Changing a nanobody against an acyl carrier protein

The target is an acyl carrier protein from Actinomycetes: MIQESDVIKVLEQVLERELPDVDGGTRLLEELSLDSTAVLEVLMAIEESLGVSFDPEDLEPQHLNSVSALTEFVRNQN

The starting binder is a nanobody, numbered sequentially along its chain: QVQLVESGGGLVQAEGSLRLSCLVSGDGFNPLAIGWYRQAPGKQREFVARINILGGIKYADSVRGRFTISKDNSKKTLYLQMGSLQPEDTAVYYCRLEGVDSYWGQGTQVTVSS

Co-folded model of the target and the binder:
Amino acid sequence: MIQESDVIKVLEQVLERELPDVDGGTRLLEELSLDSTAVLEVLMAIEESLGVSFDPEDLEPQHLNSVSALTEFVRNQN
Amino acid sequence: QVQLVESGGGLVQAEGSLRLSCLVSGDGFNPLAIGWYRQAPGKQREFVARINILGGIKYADSVRGRFTISKDNSKKTLYLQMGSLQPEDTAVYYCRLEGVDSYWGQGTQVTVSS
Repeated sequence: MIQESDVIKVLEQVLERELPDVDGGTRLLEELSLDSTAVLEVLMAIEESLGVSFDPEDLEPQHLNSVSALTEFVRNQN
Repeated sequence: QVQLVESGGGLVQAEGSLRLSCLVSGDGFNPLAIGWYRQAPGKQREFVARINILGGIKYADSVRGRFTISKDNSKKTLYLQMGSLQPEDTAVYYCRLEGVDSYWGQGTQVTVSS
């Protein structure tokens, strides 16, 4: 089962830094300052690193609000 | 520094077609979502169609099957092909870009006569 820590590891890989203060409640755009390019890189890295295949039609804006929202979206993919 | 300019609106007879364009200038053409909203007189602005960052497309139920959203990344342009237009589709149509900040165009009027 995919955990928030798994998603945080992907975030650390894409941002190329450790994120010790990040948890499920951390907001992706406001607190991590991710732009759209970084968000796309994170989503692609999640597919590759965590073995998920996203259905693009399932993605809603709220899924990108926080680490926990993104983790729940990822868990619901195959 | 993102600007959105809609065009292609106008007066059209019922059952007719129009194609709206939204030219995006600046660095925002890879947004989290880009789409169309509309506002009819006396109504709240409502969602019409959206393309998300993964290329997923959603339509409002009222336009599904009649409207097609698409984009051309090389021209930095979002399109809305509107077919089988009805008087109820009369509205100002707005392009919206969603990212860290949300941006709106000034809108283009579509008027469908019976």

All structures and outcomes described here come from computer predictions, and none has been measured in an experiment.

Round 1 makes the change V100P in the binder's CDR3 loop, where the valine only grazes target residues L29 and L34. Probably, V100P leaves the binder holding the target about as tightly in the model, so the starting design remains the current lead. Proline grazes the same leucines, which suggests that this position contributes little with either residue.

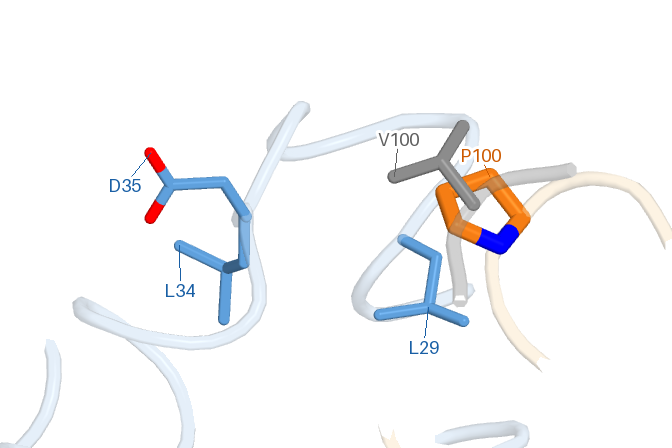
V100P beside target L29, L34 and D35, with the old side chain gray, the new one orange and target residues blue. The close-ups each come from a single predicted structure, whose polar contacts are dashed; some don't hold up in repeat predictions, and the text doesn't count them.

Round 2 tries I53R/L54F/E98F. In CDR2, I53 rests against target S36, V39 and L40, and L54 against target L43, P56 and L59. In CDR3, E98 just reaches target P61. According to the prediction, these changes make the binder far worse at holding the target. No reliable bound arrangement emerges. A charge and a bulky ring may both fit poorly on this largely hydrophobic surface, but their effects cannot be separated here.

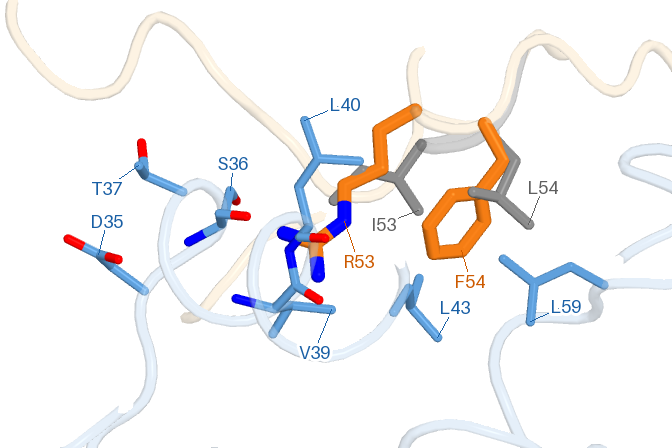
L54F and I53R, laid onto the lead's pose, near target S36, V39, L40, L43 and L59.

Round 3 tests N52F/G99Y. The binder's N52, in CDR2, hydrogen bonds to the backbone of target P56 and L59 and lies against L59, while G99 in CDR3 brushes target L29. The N52F/G99Y variant is predicted to bind the target much worse. The model cannot place it with confidence. Phenylalanine has no polar group to replace the asparagine's hydrogen bonds, which is one plausible cause, though the tyrosine may also contribute.

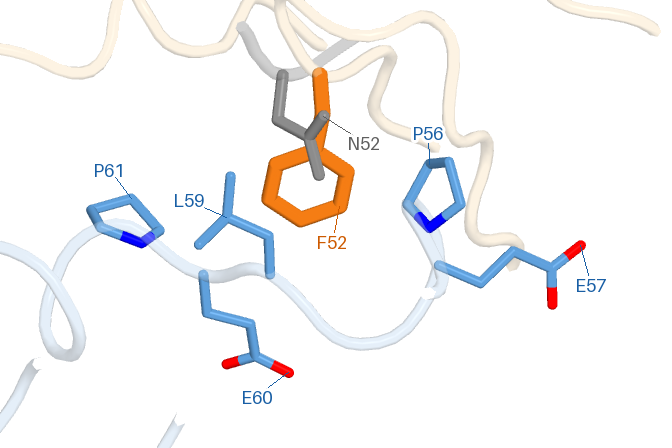
N52F near target P56, E57, L59, E60 and P61.

Round 4 changes three consecutive CDR2 residues with I53R/L54Q/G55I. The binder's I53 and L54 cover the hydrophobic surface around target V39, L40, L43 and L59, and G55 makes no lasting contact. For this combination, computed binding worsens sharply. The position of the binder becomes uncertain. Burying arginine and glutamine without polar partners would be costly, and isoleucine might also strain the loop.

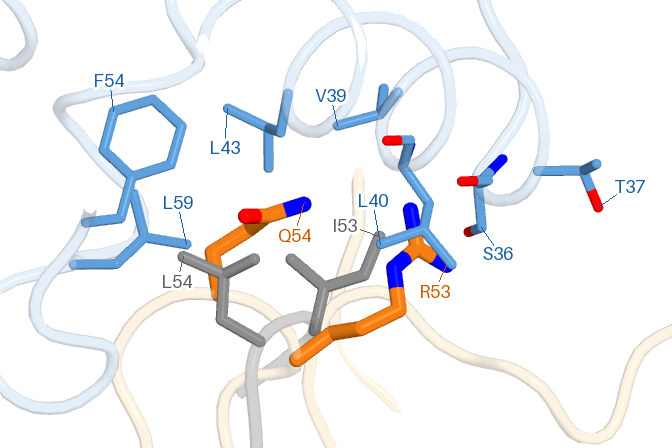
L54Q and I53R, laid onto the lead's pose, near target V39, L40, L43, F54 and L59.

Round 5 makes L54F alone, replacing the leucine that sits among target L43, P56 and L59. The prediction is a far worse binder, with no dependable pose. Phenylalanine is hydrophobic too, so the likely difficulty is shape: a rigid, flat ring may not fit where a branched leucine does. This change alone could account for the outcome of round 2.

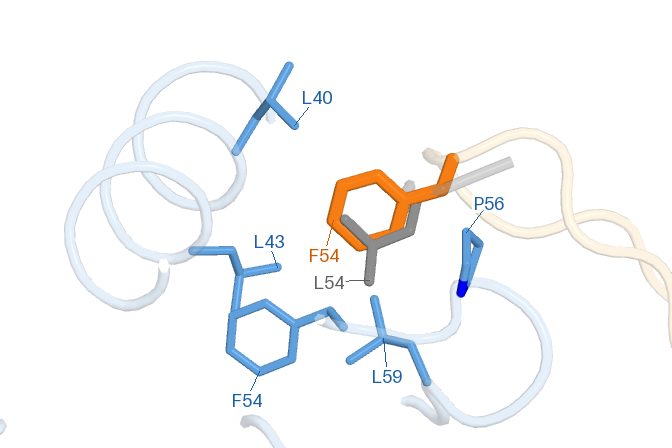
L54F among target L40, L43, F54, P56 and L59.

Round 6 pairs G55F/E98D. The binder's G55 has no regular partner on the target, and E98 touches target P61 only lightly. Probably, the pair leaves the binder holding the target far less tightly, as the model predicts no convincing complex. The original contacts do not explain such a large loss. The CDR2 turn may need the backbone freedom of glycine, although the shorter acid at position 98 cannot be ruled out.

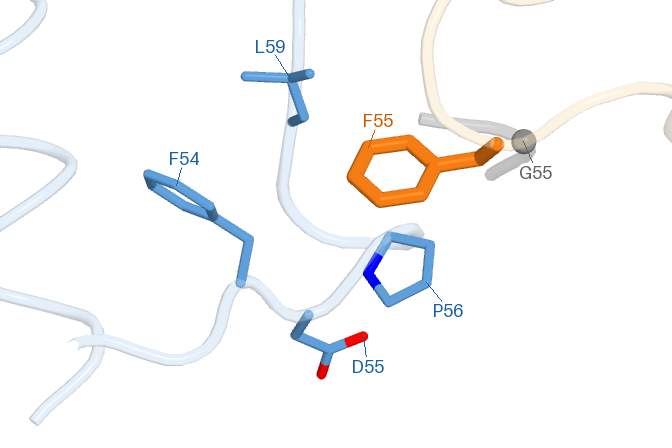
G55F near target F54, D55, P56 and L59.

Round 7 introduces G56L/K58R/V100K. In CDR2, G56 skims target P56 and E57, and K58 forms a salt bridge with target E60. V100 lies at the edge of target L29 and L34. According to the prediction, the three changes make the binder much worse at holding the target. It has no well-defined placement. Arginine keeps the positive charge, so crowding at position 56 seems a likelier cause, though this round cannot establish that.

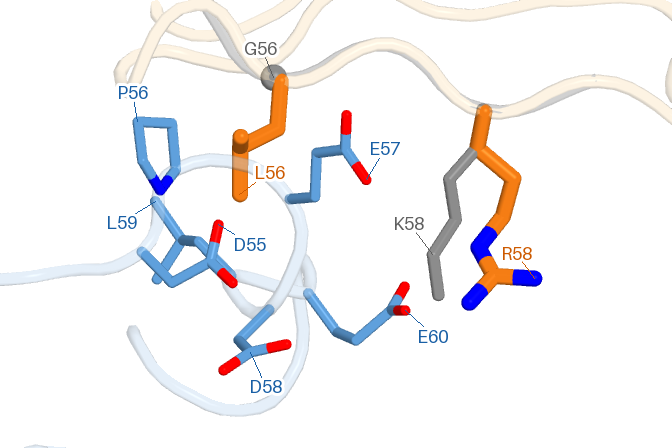
K58R and G56L, laid onto the lead's pose, near target P56, E57, L59 and E60.

Round 8 tries L54V/E98G, shortening the leucine that meets target L43, P56 and L59 and removing the side chain that brushes target P61. The L54V/E98G variant is expected to bind the target far worse. The model settles on no trustworthy pose. Valine may be too short to fill the leucine's place, while the added glycine could loosen CDR3.

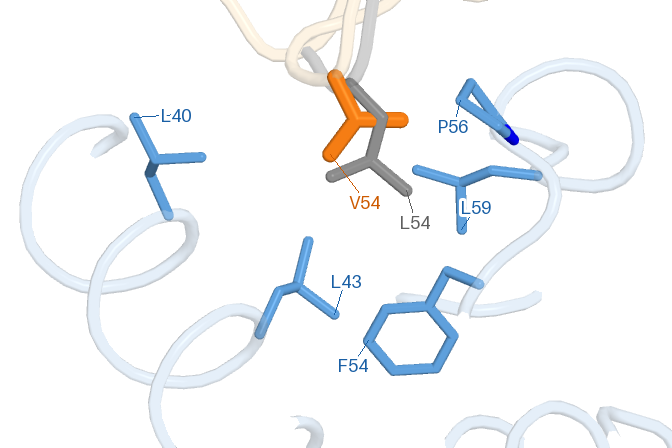
L54V, laid onto the lead's pose, among target L40, L43, F54, P56 and L59.

Round 9 tests N52Q/L54M. The binder's N52 bonds to the backbone of target P56 and L59, and L54 nestles against those residues and target L43. With this pair, predicted binding falls steeply. Again the complex is poorly defined. Each replacement keeps the original chemistry but alters reach and flexibility, which suggests that exact geometry matters for at least one of these positions.

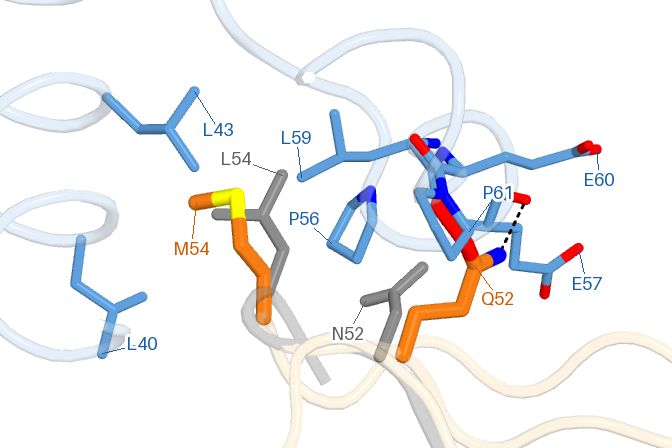
L54M and N52Q near target L43, P56, L59, E60 and P61.

Round 10 makes I57M/E98R. The binder's I57, in CDR2, has only slight contact with target E57, as E98 has with target P61. The computed result is a much worse binder that cannot be positioned reliably. Those faint contacts offer no explanation. Reversing the charge at position 98 might disturb the binder's own loops, but the methionine's part is unknown.

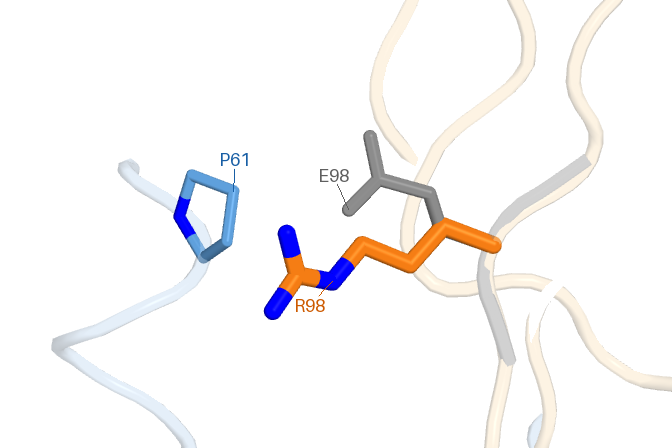
E98R, laid onto the lead's pose, near target P61.

Round 11 combines P31A/L32I/G99S. In CDR1, P31 brushes target S36, and L32 lies against target L29, S36, V39 and L64. G99 just reaches target L29. Probably, these changes leave the binder gripping the target more tightly, and on that prediction the variant becomes the current lead.

The binder's A31 and S99 keep the light contacts of their predecessors, while I32 holds target L29 and L64 but no longer rests on S36 or V39. The contacts therefore do not explain the gain. The loops may adopt a more suitable shape, but no single change can take the credit.

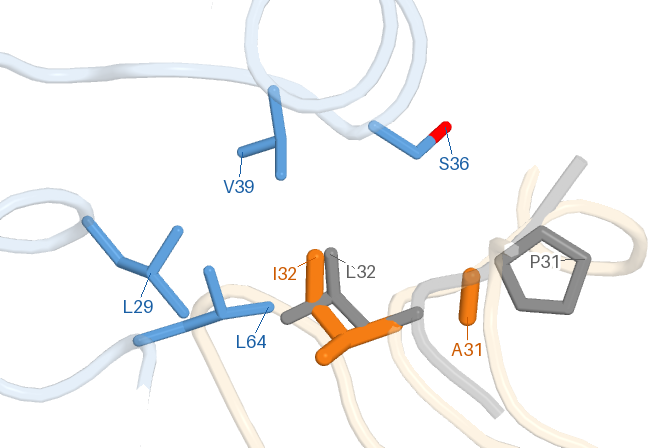
L32I and P31A near target L29, S36, V39 and L64.

Round 12 applies N52V/I53W/G56L to the new lead. The binder's N52 hydrogen bonds to the target backbone at P56 and L59, I53 covers target S36, V39 and L40, and G56 skims target P56 and E57. According to the prediction, the set makes the binder far worse at holding the target. No credible complex results. Valine cannot supply the side-chain hydrogen bonds, and tryptophan and leucine add considerable bulk, so any of the three could be responsible.

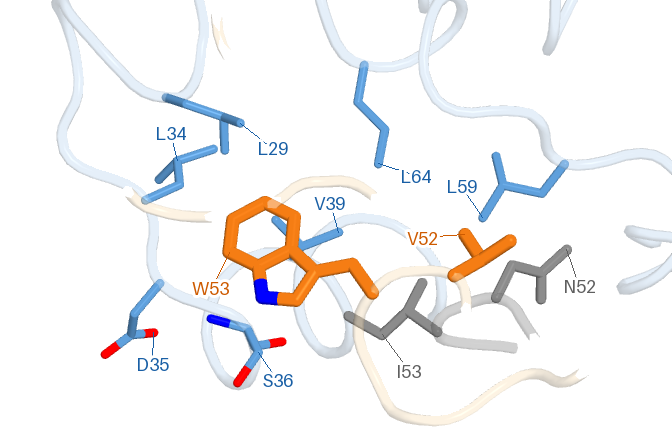
I53W and N52V near target L29, S36, V39, L59 and L64.

Round 13 tries N30D/I57L. The binder's N30, in CDR1, has a backbone hydrogen bond with target S36, and I57 grazes target E57. The N30D/I57L variant is predicted to bind the target better, and it takes over as the current lead.

D30 now lies against target D35 and S36 and hydrogen bonds to both the backbone and the side chain of S36. The binder's L57 still only grazes target E57, and I53 loses contact with target L40. Target S36 begins a helix, where exposed backbone NH groups tend to welcome a carboxylate. That makes D30 a plausible source of the gain, though it is not tested apart from I57L.

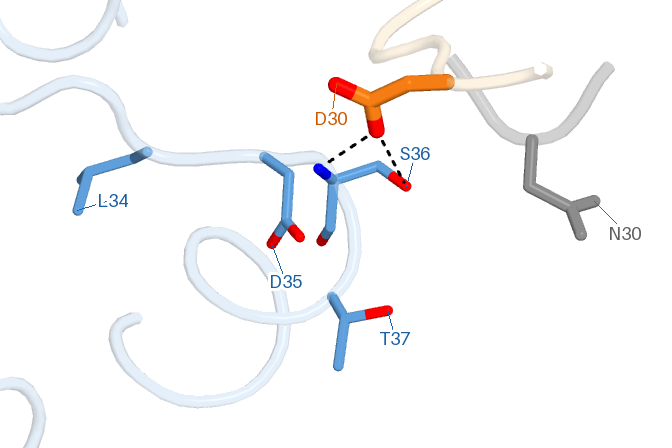
N30D near target L34, D35, S36 and T37, with the old binder laid onto the new pose.

Round 14 makes G56L by itself, at the glycine that passes close to target P56 and E57. With this change, modelled binding worsens greatly. The binder no longer has a clear place on the target. There may be no room for a side chain here, or the turn may need a conformation that favors glycine. G56L could thus have been enough to cause the losses in rounds 7 and 12.

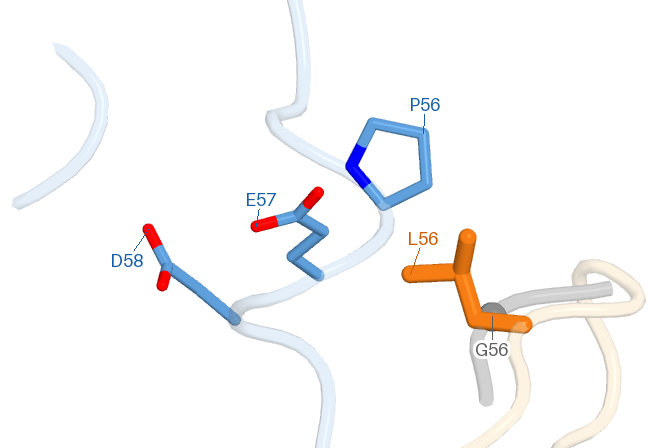
G56L beside target P56, E57 and D58.

Round 15 tests G56P at the same glycine, next to target P56 and E57. The model predicts a far worse binder and gives no secure pose. Proline is more compact than leucine, but it restricts the backbone and removes its NH group. Both results fit the idea that the loop relies on glycine's small size or flexibility.

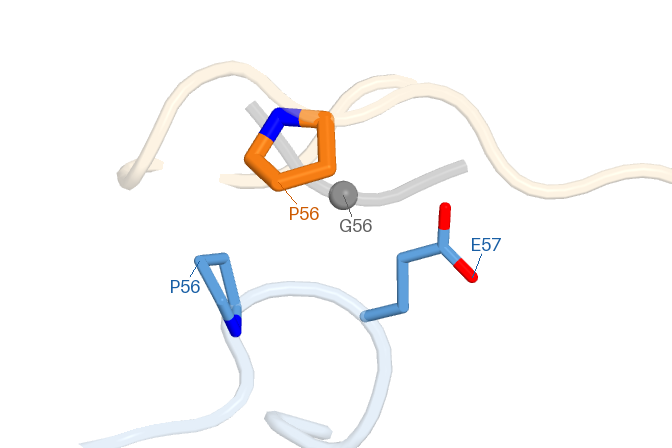
G56P beside target P56 and E57.

Round 16 makes A33E in CDR1, where the alanine only just meets target P61. Probably, A33E leaves the binder holding the target far more tightly, a prediction that makes this variant the current lead.

E33 rests against target P61, although it also brings its negative charge near target E60. Elsewhere in the binder, I32 gains contact with target V39, and R50 in CDR2 gains hydrogen bonds to the backbone of target E57 and L59. R50 gives up its contact with target P61, and N52 stops resting against target L59. The glutamate may help by covering the proline and steering R50 toward the target backbone, with the nearby positive charge of R50 offsetting the repulsion.

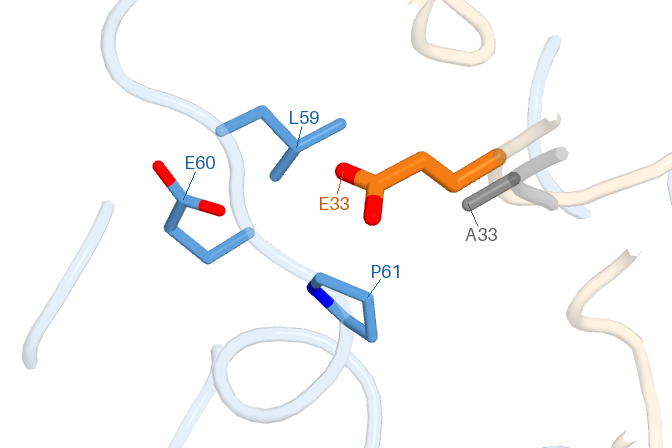
A33E near target L59, E60 and P61.

Round 17 tries S99R in CDR3, where serine brushes target L29. According to the prediction, S99R makes the binder about as good at holding the target as before, and the lead is unchanged. Arginine also only brushes target L29, while the binder's I32 loses contact with target V39. The long side chain seems to find room but no useful partner.

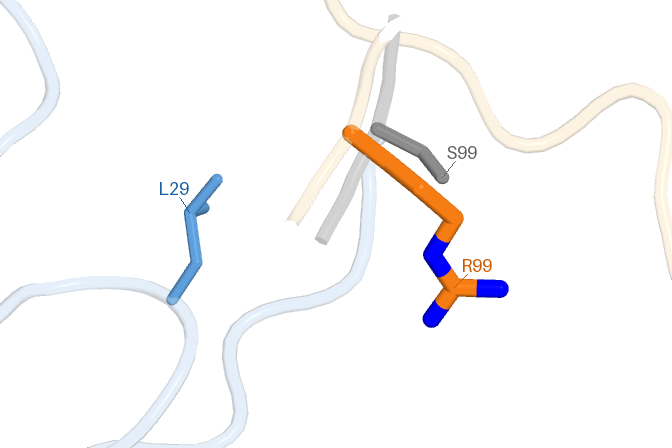
S99R near target L29.

Round 18 pairs I53L/S99L. In the current lead, I53 lies against target S36, V39 and L40, and S99 lightly touches target L29. The I53L/S99L variant is expected to bind the target worse and is not kept. Both leucines retain the partners of the residues they replace, but the binder's I32 loses target V39. That also happens in round 17 without a penalty, so the contacts do not account for the decline. Isoleucine's branching may suit position 53 better, although the two changes are not separated.

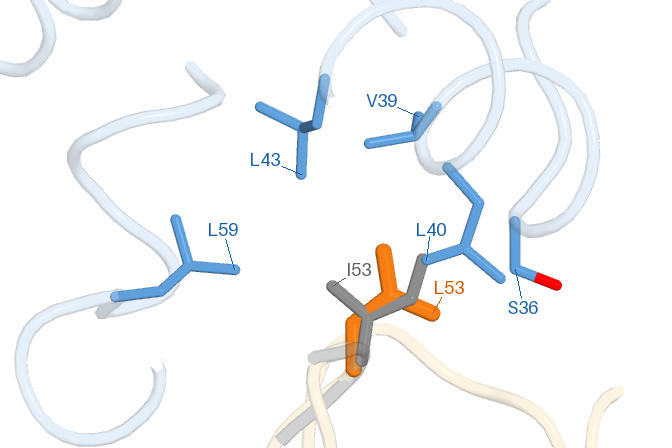
I53L among target S36, V39, L40, L43 and L59.

The best design overall is the lead from round 16, which carries N30D/P31A/L32I/A33E/I57L/G99S. It is predicted to bind far better than the starting nanobody, with a confidently modelled interface. Its sequence is: QVQLVESGGGLVQAEGSLRLSCLVSGDGFDAIEIGWYRQAPGKQREFVARINILGGLKYADSVRGRFTISKDNSKKTLYLQMGSLQPEDTAVYYCRLESVDSYWGQGTQVTVSS

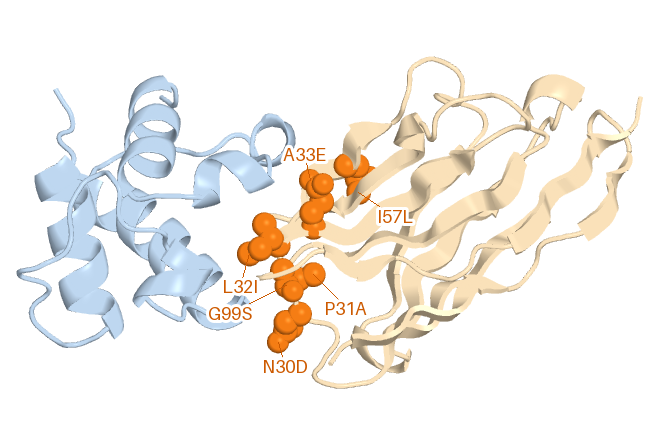
The whole final complex, with the target pale blue, the binder pale orange and side chains that differ from the start as orange spheres.

Against this target, the predictions favor medium-sized, branched hydrophobic side chains at the center of the interface. In the best design, the binder's I32 meets target V39, P61 and L64, I53 meets target S36, V39 and L40, and L54 meets target L43, F54, P56 and L59. Every variant that replaces I53 or L54 is predicted to bind worse, although only L54F is tested alone.

Around this center, the predictions favor well-placed polar groups. The binder's R50 and K58 form salt bridges with target E60, and R50 and N52 hydrogen bond to the target backbone at P56, E57 and L59. Glutamates at binder positions 33 and 98 rest against target P61, and A33E is the only change shown to bring a large predicted gain on its own. Aspartate at position 30 has weaker support, since it arrives with another change and its bonds to target S36 are not among the best design's main contacts.

The predictions argue most clearly against an aromatic ring at binder position 54 and against leucine or proline in place of G56. They also discourage replacing N52, G55 or E98, though that evidence comes only from combined changes. Positions 99 and 100 accept some variation with little computed effect, but light contact alone is no guarantee that a position is free to change.